A nanobody against a mycobacterial Dabb family protein

The surface covered by this nanobody is made of a helical stretch, several neighbouring loops and a small piece of strand. It mixes prolines and other nonpolar side chains with lysines and polar loop residues. It belongs to a Dabb family protein from Mycobacteriaceae, and the sequence used here may be one domain of that protein. All structures and outcomes come from computation, and no affinity has been measured.

Target sequence: MDRQPSGITHIVAFRYRPSTTDEQRAEVLNRFLALKEGCKRAGENYIVSLTGGDCTGSPEGLTAGFQQAFIVTFKDRGDFEYYLGAPFASPFDPAHDKFKKFAIPLLSVDEQGNTNGAMVFDFCHTNGLMSAGGYR

Starting nanobody: QVQLVESGGGLVQPGGSLRLSCVASGFTPGLYLLNWFRQAPGKEREFVAGVYSGSDITYYADSVKGRFTVSRDDAKNTVYLQMNSLKPEDTGVYYCKRQYWSSPDPLWGQGTQVTVSS

The predicted pose of the binder on its target:
């Protein structure tokens, strides 16, 4: 099969509830970064790249209170859904599941207790440079 | 497949207590929010209390803080709502809701009636 897999970039930003401490925020950052090595599928690392951090004091004031951001890249949709976990995949990555159970409850919430402190933007890679347009 | 069944409702005098239970009929993997909602006749459902799977962090509507406590027993696939110092305005049908934190498709129970009246 001569299919070209489509890579996916997963962009995440976090905003925290007022009760979340600096130590808790630092721990979320460290645990998220550790997913690069901790997330495995069939015993192998599958995250292509993972970077993130914080920058307090953004001068433009356009962050809407979001304090941390992360960029995670996957080679294809299968690995991406395995990472996302339930309900999108079964089985799924237990390391990311454990991370979410620690981190997500620390994020800001609306009046119904639903998280509104996670901003997610996903895109499939445009393959202009990986195109085999000259190949015959 | 997974069903949520509420129980423990009833008629109680103002100032009384009730304990509601919500039992899930099967295992629910992953991260999800377990919430209690209530609905008085002619009103919209309103949030009461909740807790995430795998966490001890709980959430409460302002109208019930200090009077209600949500808890869960993972071994029994059960979430509880302990309601103390009940008031007539607490009257309504109480629903259990399971919501994956990142999915729009919630699961609702059938509800259990709570009536606070002298």
């Amino acid at each position: 099969m001569d299919r070209q897999p489509s890579g996916i970039t997963h962009i995440v930003a976090f905003r925290y509830r007022p009760s979340t401490t600096d130590e808790q925020r630092a721990e979320v950052l460290n645990r998220f970064l550790a997913l690069k090595e901790g997330c495995k599928r069939a015993g192998e690392n599958y995250i292509v790249s993972l970077t993130g951090g914080d920058c307090t004091g953004s001068p433009e004031g356009l962050t809407a209170g979001f304090q941390q951001a992360f960029i995670v890249t996957f080679k294809d949709r299968g690995d991406f859904e395995y990472y996302l976990g339930a309900p999108f995949a079964s089985p799924f990555d237990p390391a990311h599941d454990k991370f979410k159970k620690f981190a997500i409850p620390l994020l800001s919430v609306d009046e119904q207790g639903n998280t509104n402190g996670a901003m997610v933007f996903d895109f499939c890679h445009t393959n202009g440079l990986m195109s085999a347009g000259g190949y015959r | 497949q997974v069903q949520l069944v509420e129980s423990g409702g009833g008629l109680v005098q103002p100032g009384g207590s009730l304990r509601l239970s919500c039992v899930a009929s099967g295992f629910t993997p992953g991260l999800y929010l377990l919430n209690w909602f209530r609905q008085a006749p002619g009103k919209e459902r309103e949030f009461v209390a909740g807790v995430y799977s795998g966490s001890d962090i709980t959430y409460y509507a302002d109208s019930v803080k200090g009077r209600f406590t949500v808890s869960r027993d993972d071994a029994k696939n059960t979430v509880y709502l302990q309601m103390n110092s009940l008031k007539p305005e607490d009257t309504g049908v109480y629903y259990c809701k399971r919501q994956y934190w990142s999915s729009p498709d919630p699961l609702w129970g059938q509800g259990t009636q709570v009536t606070v009246s002298s």

Residues are numbered sequentially along each chain, without an antibody numbering scheme. In the starting model, the binder's CDR1 places Pro29 on target Phe92 and Leu31 on the target helix. From CDR2, Tyr52 and Ile57 meet target Pro105. In CDR3, Tyr100 lies on target Ala86 and Pro87, while Trp101 reaches target Lys100, Ile104, Thr115 and Ala118. Framework residues Phe37 and Phe47 rest against the target loop around Gln112. Each trial alters the template, meaning the best design so far, and is judged against it.

The first trial makes the replacement Y32Q in CDR1, and the variant's predicted interaction gains strength over the starting design. Neither the tyrosine nor the glutamine holds a steady contact with the target, so the contacts do not explain the gain. A smaller, more flexible side chain may let the loop settle differently, though that is conjecture. Gln32 is carried into the template.

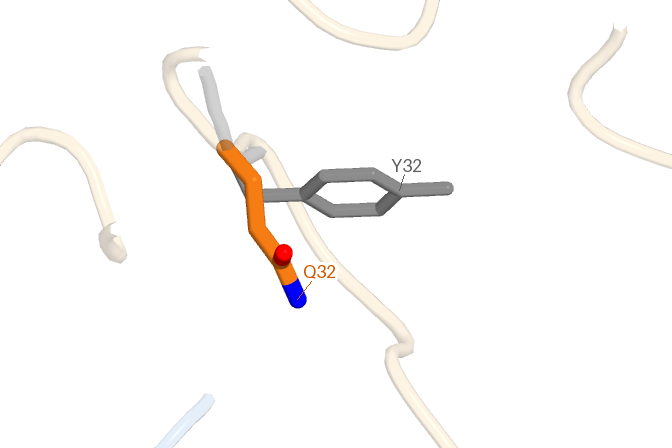
Y32Q, with no target residue near enough to draw; close-ups show the old side chain in gray, the new one in orange and target residues in blue. Throughout, dashed lines are the polar contacts of just the one model drawn; the description keeps to bonds found in a majority of the models.

After L31V, also in CDR1, the modelled complex stays about as stable as before. Valine is shorter than leucine by a carbon, yet it lies against the same target residues, Lys100, Lys101 and Ile104. Lysine has a long hydrocarbon stem beneath its charged tip, so this patch can accommodate either aliphatic side chain. Binder Tyr100 also gains a hydrogen bond to the backbone of target Ala86, without evident benefit. The template keeps Leu31.

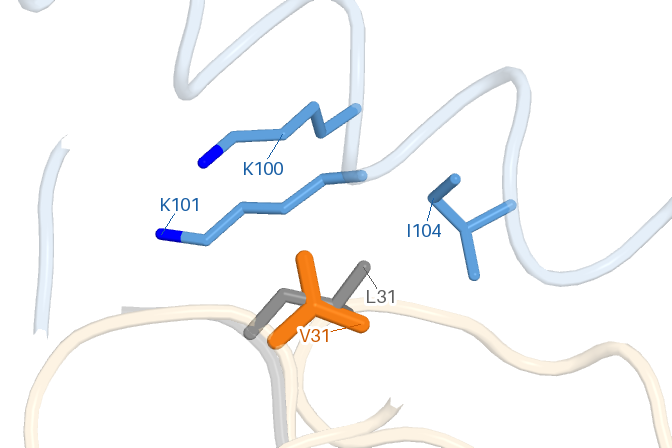
L31V beside target Lys100, Lys101 and Ile104.

With I57D in CDR2, predicted binding weakens. The isoleucine rests on target Pro105 and Leu106, whereas the aspartate retains only the proline. A carboxylate is costly to strip of water and offers little to a nonpolar surface, which probably adds to the effect of losing Leu106. Ile57 stays.

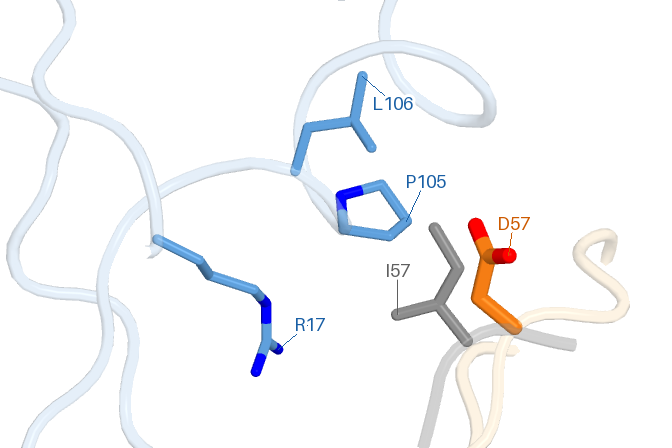
I57D with target Arg17, Pro105 and Leu106.

The I57Y variant is predicted to keep roughly the strength of the template. The tyrosine covers target Pro105 and Leu106 as isoleucine does and extends to target Arg17, while binder Tyr52 loses its contact with target Ile104. The position evidently has room for a ring, but what is gained in one place may be given up in another. The template is unchanged.

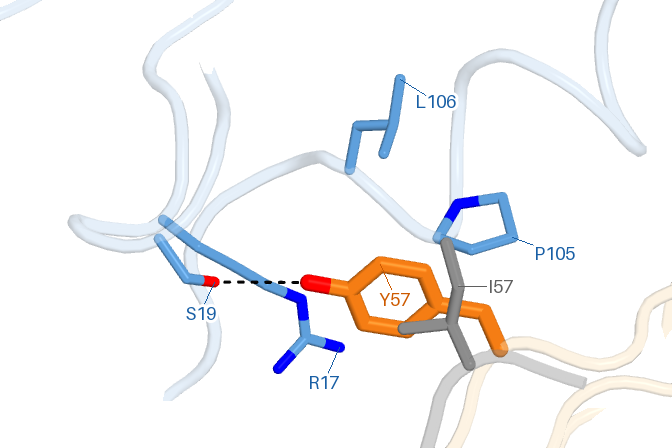
I57Y with target Arg17, Ser19, Pro105 and Leu106.

Owing to Y100V in CDR3, the predicted complex weakens greatly. In the template, the tyrosine lies on target Ala86 and Pro87, and an aromatic face is a favourable partner for a proline ring. The valine variant cannot be placed on the target with confidence, so its contacts are unknown. A short, branched side chain plausibly lacks the reach and flat surface that this loop calls for. Tyr100 is retained.

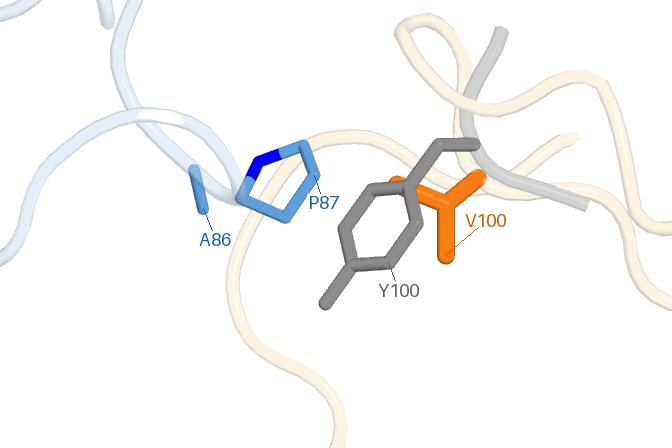
Y100V beside target Ala86 and Pro87.

With I57P, modelled binding weakens. Like aspartate, proline keeps the contact with target Pro105 and gives up Leu106. A new hydrogen bond from binder Ser55 to the backbone of target Lys101 does not make up the difference. Proline also constrains the backbone, but the simplest reading of this position concerns reach: isoleucine and tyrosine cover Leu106 and perform alike, while the side chains that miss it do worse. Ile57 remains in the template.

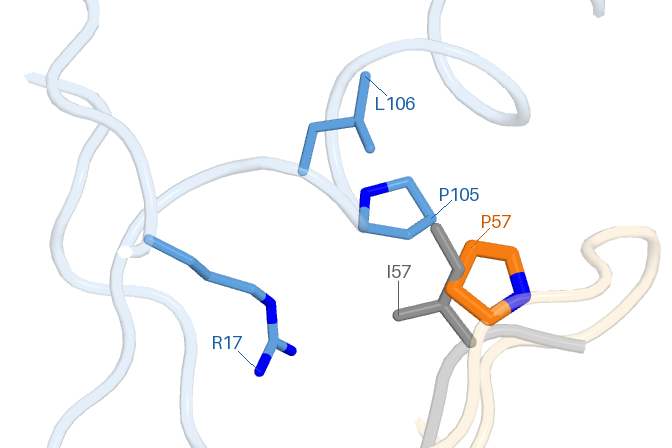
I57P with target Arg17, Pro105 and Leu106.

The interaction made by the G54Q variant, altered in CDR2, is computed to lose strength against the template. The glycine only grazes target Lys101, while the glutamine both lies against that lysine and forms a hydrogen bond with it. The contacts alone would suggest a gain, and so do not account for the result. Glycine permits backbone angles that other residues resist, and the loop may depend on that freedom more than it profits from the bond. Gly54 is kept.

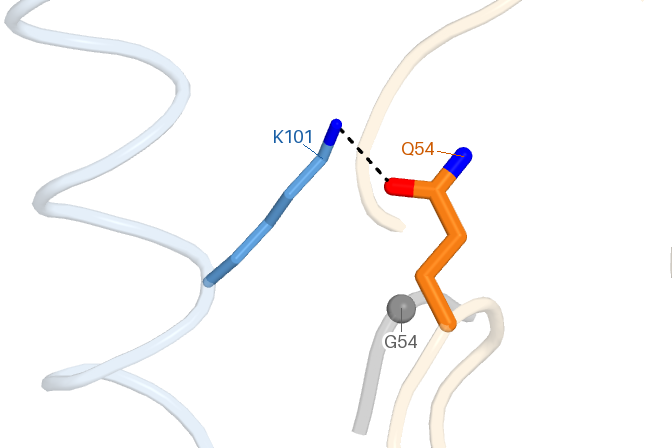
G54Q beside target Lys101.

Owing to G30N in CDR1, the modelled complex weakens sharply. The glycine makes only glancing contact with target Ala86, Phe92 and Asp97, and no reliable binding arrangement emerges for the asparagine variant. With target residues so close around it, the position may have no room for a side chain, or the loop may need the flexibility of glycine. Sparse contact is therefore no guarantee that a residue can be changed freely. Gly30 stays.

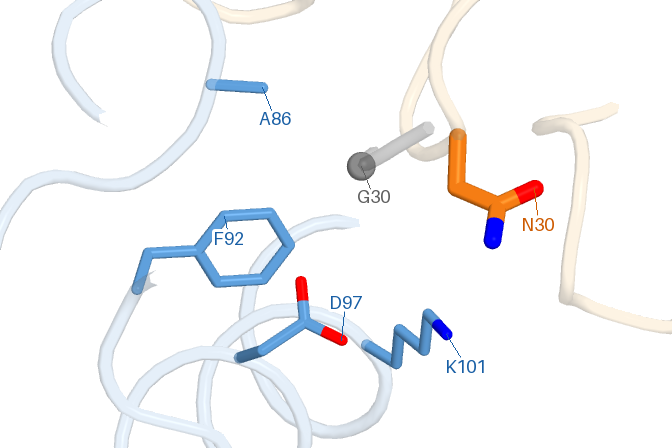
G30N among target Ala86, Phe92, Asp97 and Lys101.

With S53D in CDR2, predicted binding holds steady. Serine and aspartate alike have only marginal contact with target Lys101, and no salt bridge appears despite the opposite charges. Elsewhere, binder Lys97 loses a hydrogen bond to target Asn114, at no clear net cost. The aspartate is probably too peripheral to make use of the lysine. The template keeps Ser53.

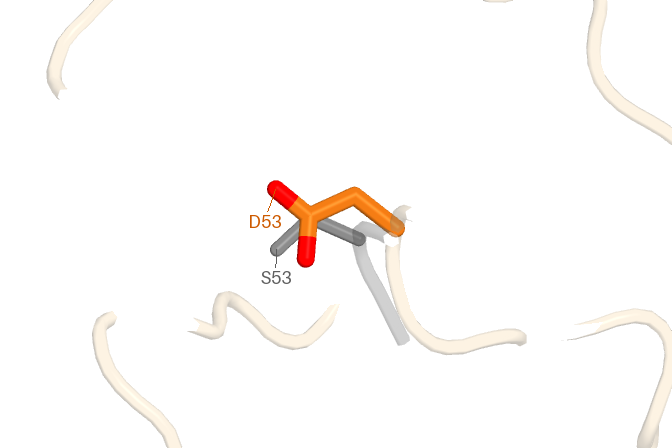
S53D, with no target residue close enough to be drawn.

The next trial combines P29I in CDR1 with G54Y in CDR2, and the predicted interaction falls far below that of the template. Beforehand, Pro29 sits on target Phe92 and Gly54 brushes target Lys101; afterwards, the binder has no dependable placement. Isoleucine may disturb a loop shaped by proline, and tyrosine may crowd the target helix. The earlier loss with G54Q casts suspicion on position 54, but this trial cannot divide the blame. Neither replacement is adopted.

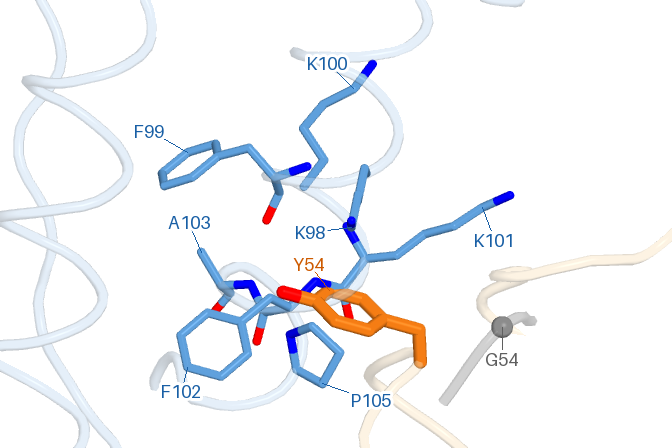
G54Y, with the variant laid onto the template's pose, beside target Lys98, Phe99, Lys100, Lys101, Phe102, Ala103 and Pro105.

Owing to the pair Y52F in CDR2 and S103H in CDR3, the predicted complex strengthens. Phenylalanine preserves the packing of Tyr52 on target Ile104 and Pro105 but, lacking the hydroxyl, gives up the hydrogen bond to target Thr115. Ser103 has no steady contact in this template, whereas histidine reaches target Pro87 and Phe88. Both changes set a ring against nonpolar surface, and either or both could be responsible for the gain. The hydrogen bond, at least, is dispensable in this combination. Phe52 and His103 enter the template together.

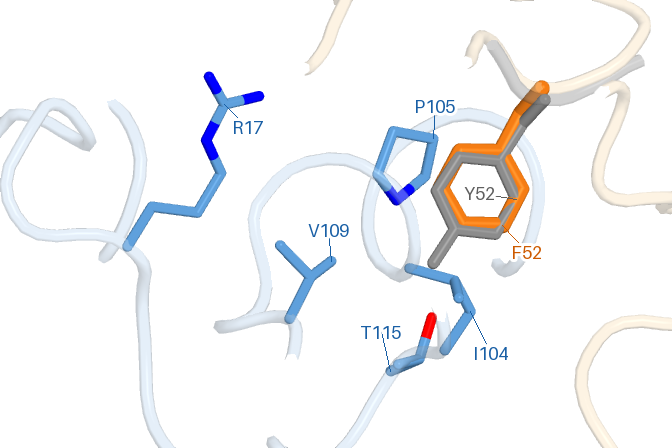
Y52F with target Arg17, Ile104, Pro105, Val109 and Thr115.

With S102I and H103S together in CDR3, predicted binding weakens greatly. Isoleucine turns the slight contact of Ser102 with target Phe88 into proper packing, but the restored Ser103 loses the hold that histidine has on target Pro87 and Phe88. The result is consistent with a useful role for the histidine. It does not establish one, because a bulky, branched residue at 102 could itself distort the loop. The template retains Ser102 and His103.

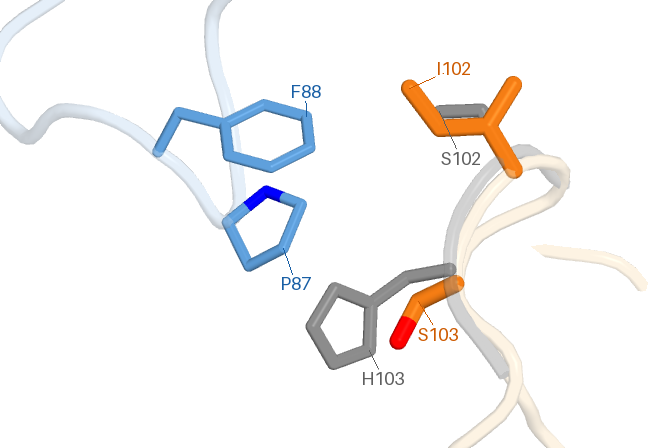
S102I and H103S beside target Pro87 and Phe88.

The Y100I variant loses much of the template's predicted strength. In place of the tyrosine's packing on target Ala86 and Pro87, there is again no trustworthy model of the bound state. Isoleucine is larger than valine and strongly hydrophobic, so nonpolar character alone seems insufficient here. Both results point to a need for the ring, although a role for the hydroxyl or an intolerance of branching near the backbone would also fit. Tyr100 stays.

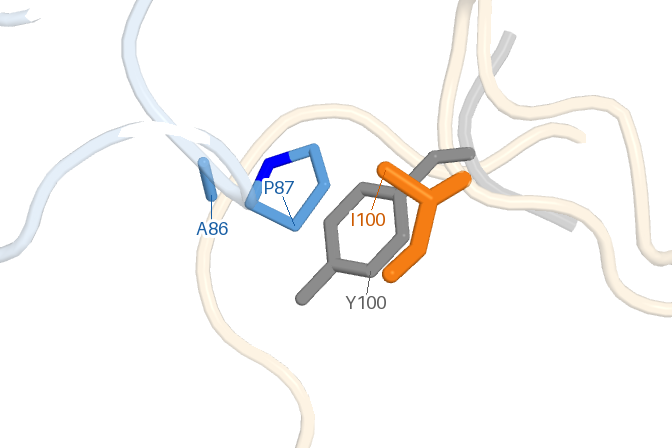
Y100I beside target Ala86 and Pro87.

After Y59I in CDR2, the modelled complex remains about as strong as before. The tyrosine touches target Arg17 and Val109, and the isoleucine keeps only Val109. The same exchange that is so costly at position 100 is thus tolerated here, perhaps because an aliphatic side chain serves the valine well enough and the arginine contact adds little. Tyr59 remains in the template.

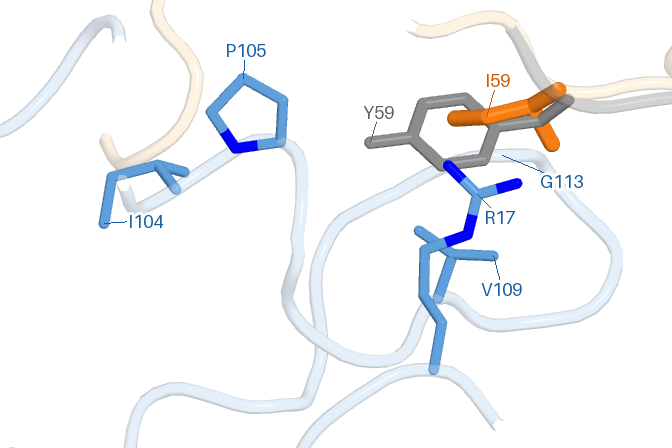
Y59I with target Arg17, Ile104, Pro105, Val109 and Gly113.

With S102A, computed binding is essentially unchanged. Alanine skims target Phe88 just as serine does, and binder Tyr59 slips off target Val109 without a clear penalty. The serine hydroxyl appears unimportant, though so small a substitute says little about whether the position can accept bulk. Ser102 is kept.

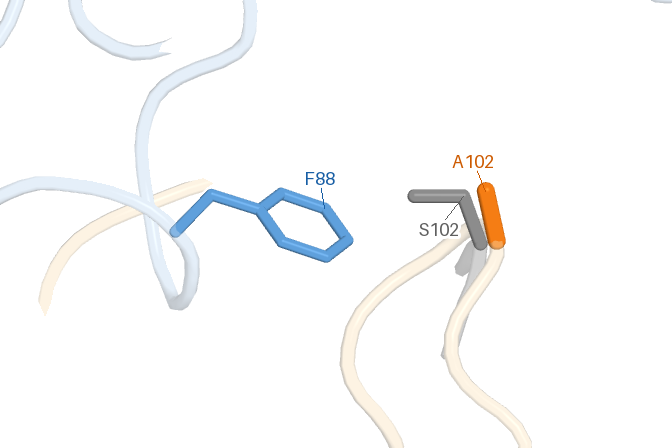
S102A beside target Phe88.

The replacement L31V is now tried on the template carrying Phe52 and His103, and the predicted interaction gains strength. Valine again meets the same target residues as leucine, Lys100, Lys101 and Ile104. The difference appears elsewhere, as binder Phe52 extends its packing to target Val109. The shorter side chain may allow a small shift of the binder that benefits the phenylalanine. Since L31V makes no clear difference on the earlier template, its value seems to depend on the rest of the interface. Val31 is carried forward.

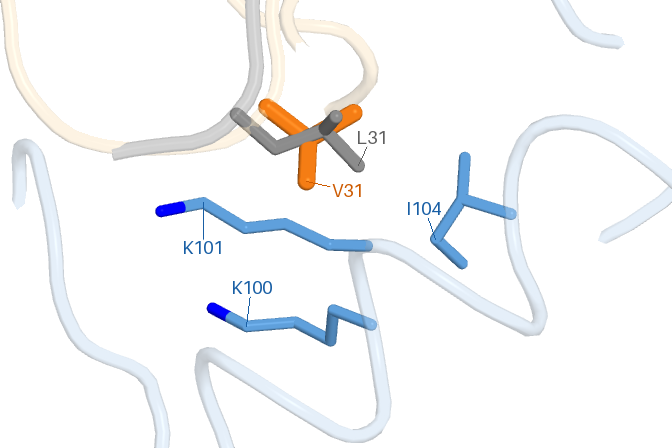
L31V on the later template, beside target Lys100, Lys101 and Ile104.

Owing to F52E, the predicted complex weakens severely. The phenylalanine lies across a nonpolar patch formed by target Ile104, Pro105 and Val109, and the glutamate variant finds no convincing placement. The likely cause is the loss of the ring together with the introduction of a charge where water would be excluded. Tyrosine and phenylalanine both supply a broad, uncharged face that glutamate lacks. Phe52 stays.

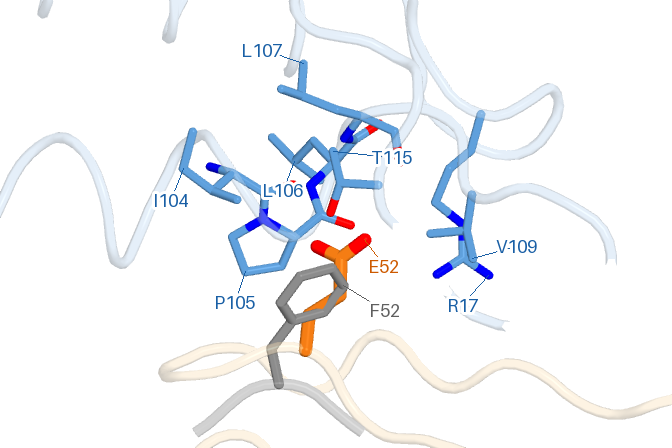
F52E, with the variant laid onto the template's pose, among target Arg17, Ile104, Pro105, Leu106, Leu107, Val109 and Thr115.

The best design overall carries L31V, Y32Q, Y52F and S103H. Its predicted binding is far better than that of the starting nanobody, although the modelled interface is only moderately certain.

Final nanobody: QVQLVESGGGLVQPGGSLRLSCVASGFTPGVQLLNWFRQAPGKEREFVAGVFSGSDITYYADSVKGRFTVSRDDAKNTVYLQMNSLKPEDTGVYYCKRQYWSHPDPLWGQGTQVTVSS

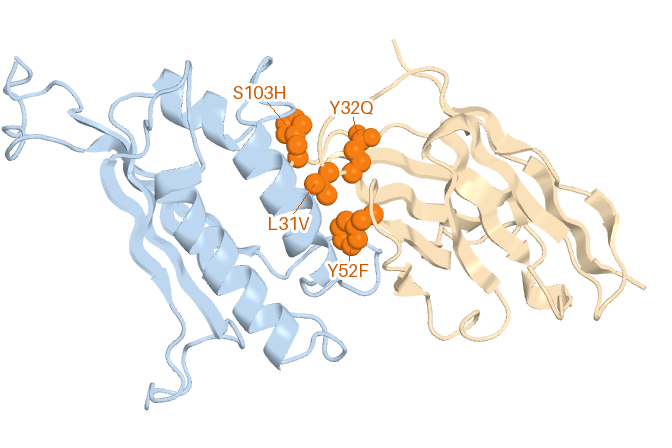
The whole final complex, with the target in pale blue, the binder in pale orange and the side chains that differ from the start as orange spheres.

For this target, the predictions favor a binder that covers two largely nonpolar patches. On the patch running from target Lys100 to Val109, they favor an aromatic ring at binder position 52, a compact aliphatic residue at 31, and a side chain at 57, such as isoleucine or tyrosine, long enough to reach Leu106. On the loop from target Ala86 to Phe88, they favor tyrosine at binder position 100, with histidine at 103 supported only in company with Phe52. Glutamine is preferred to tyrosine at binder position 32, for reasons the contacts leave open.

The final model also sets binder Trp101 on target Ile104, Thr115 and Ala118, Pro29 on target Phe92, and Phe47 on target Gln112 and Gly113. Binder Asn35 forms a hydrogen bond to the backbone of target Gly113, and the backbone of binder Thr58 forms one to target Arg17. No trial isolates the contribution of these residues.

Binder positions 53, 59 and 102 tolerate the single replacements tried. The predictions argue against acidic residues at 52 and 57, proline at 57, branched aliphatic residues at 100, and replacing the glycines at 30 and 54. Overall, they favor well-fitted nonpolar packing and the existing loop glycines over added hydrogen bonds or charges.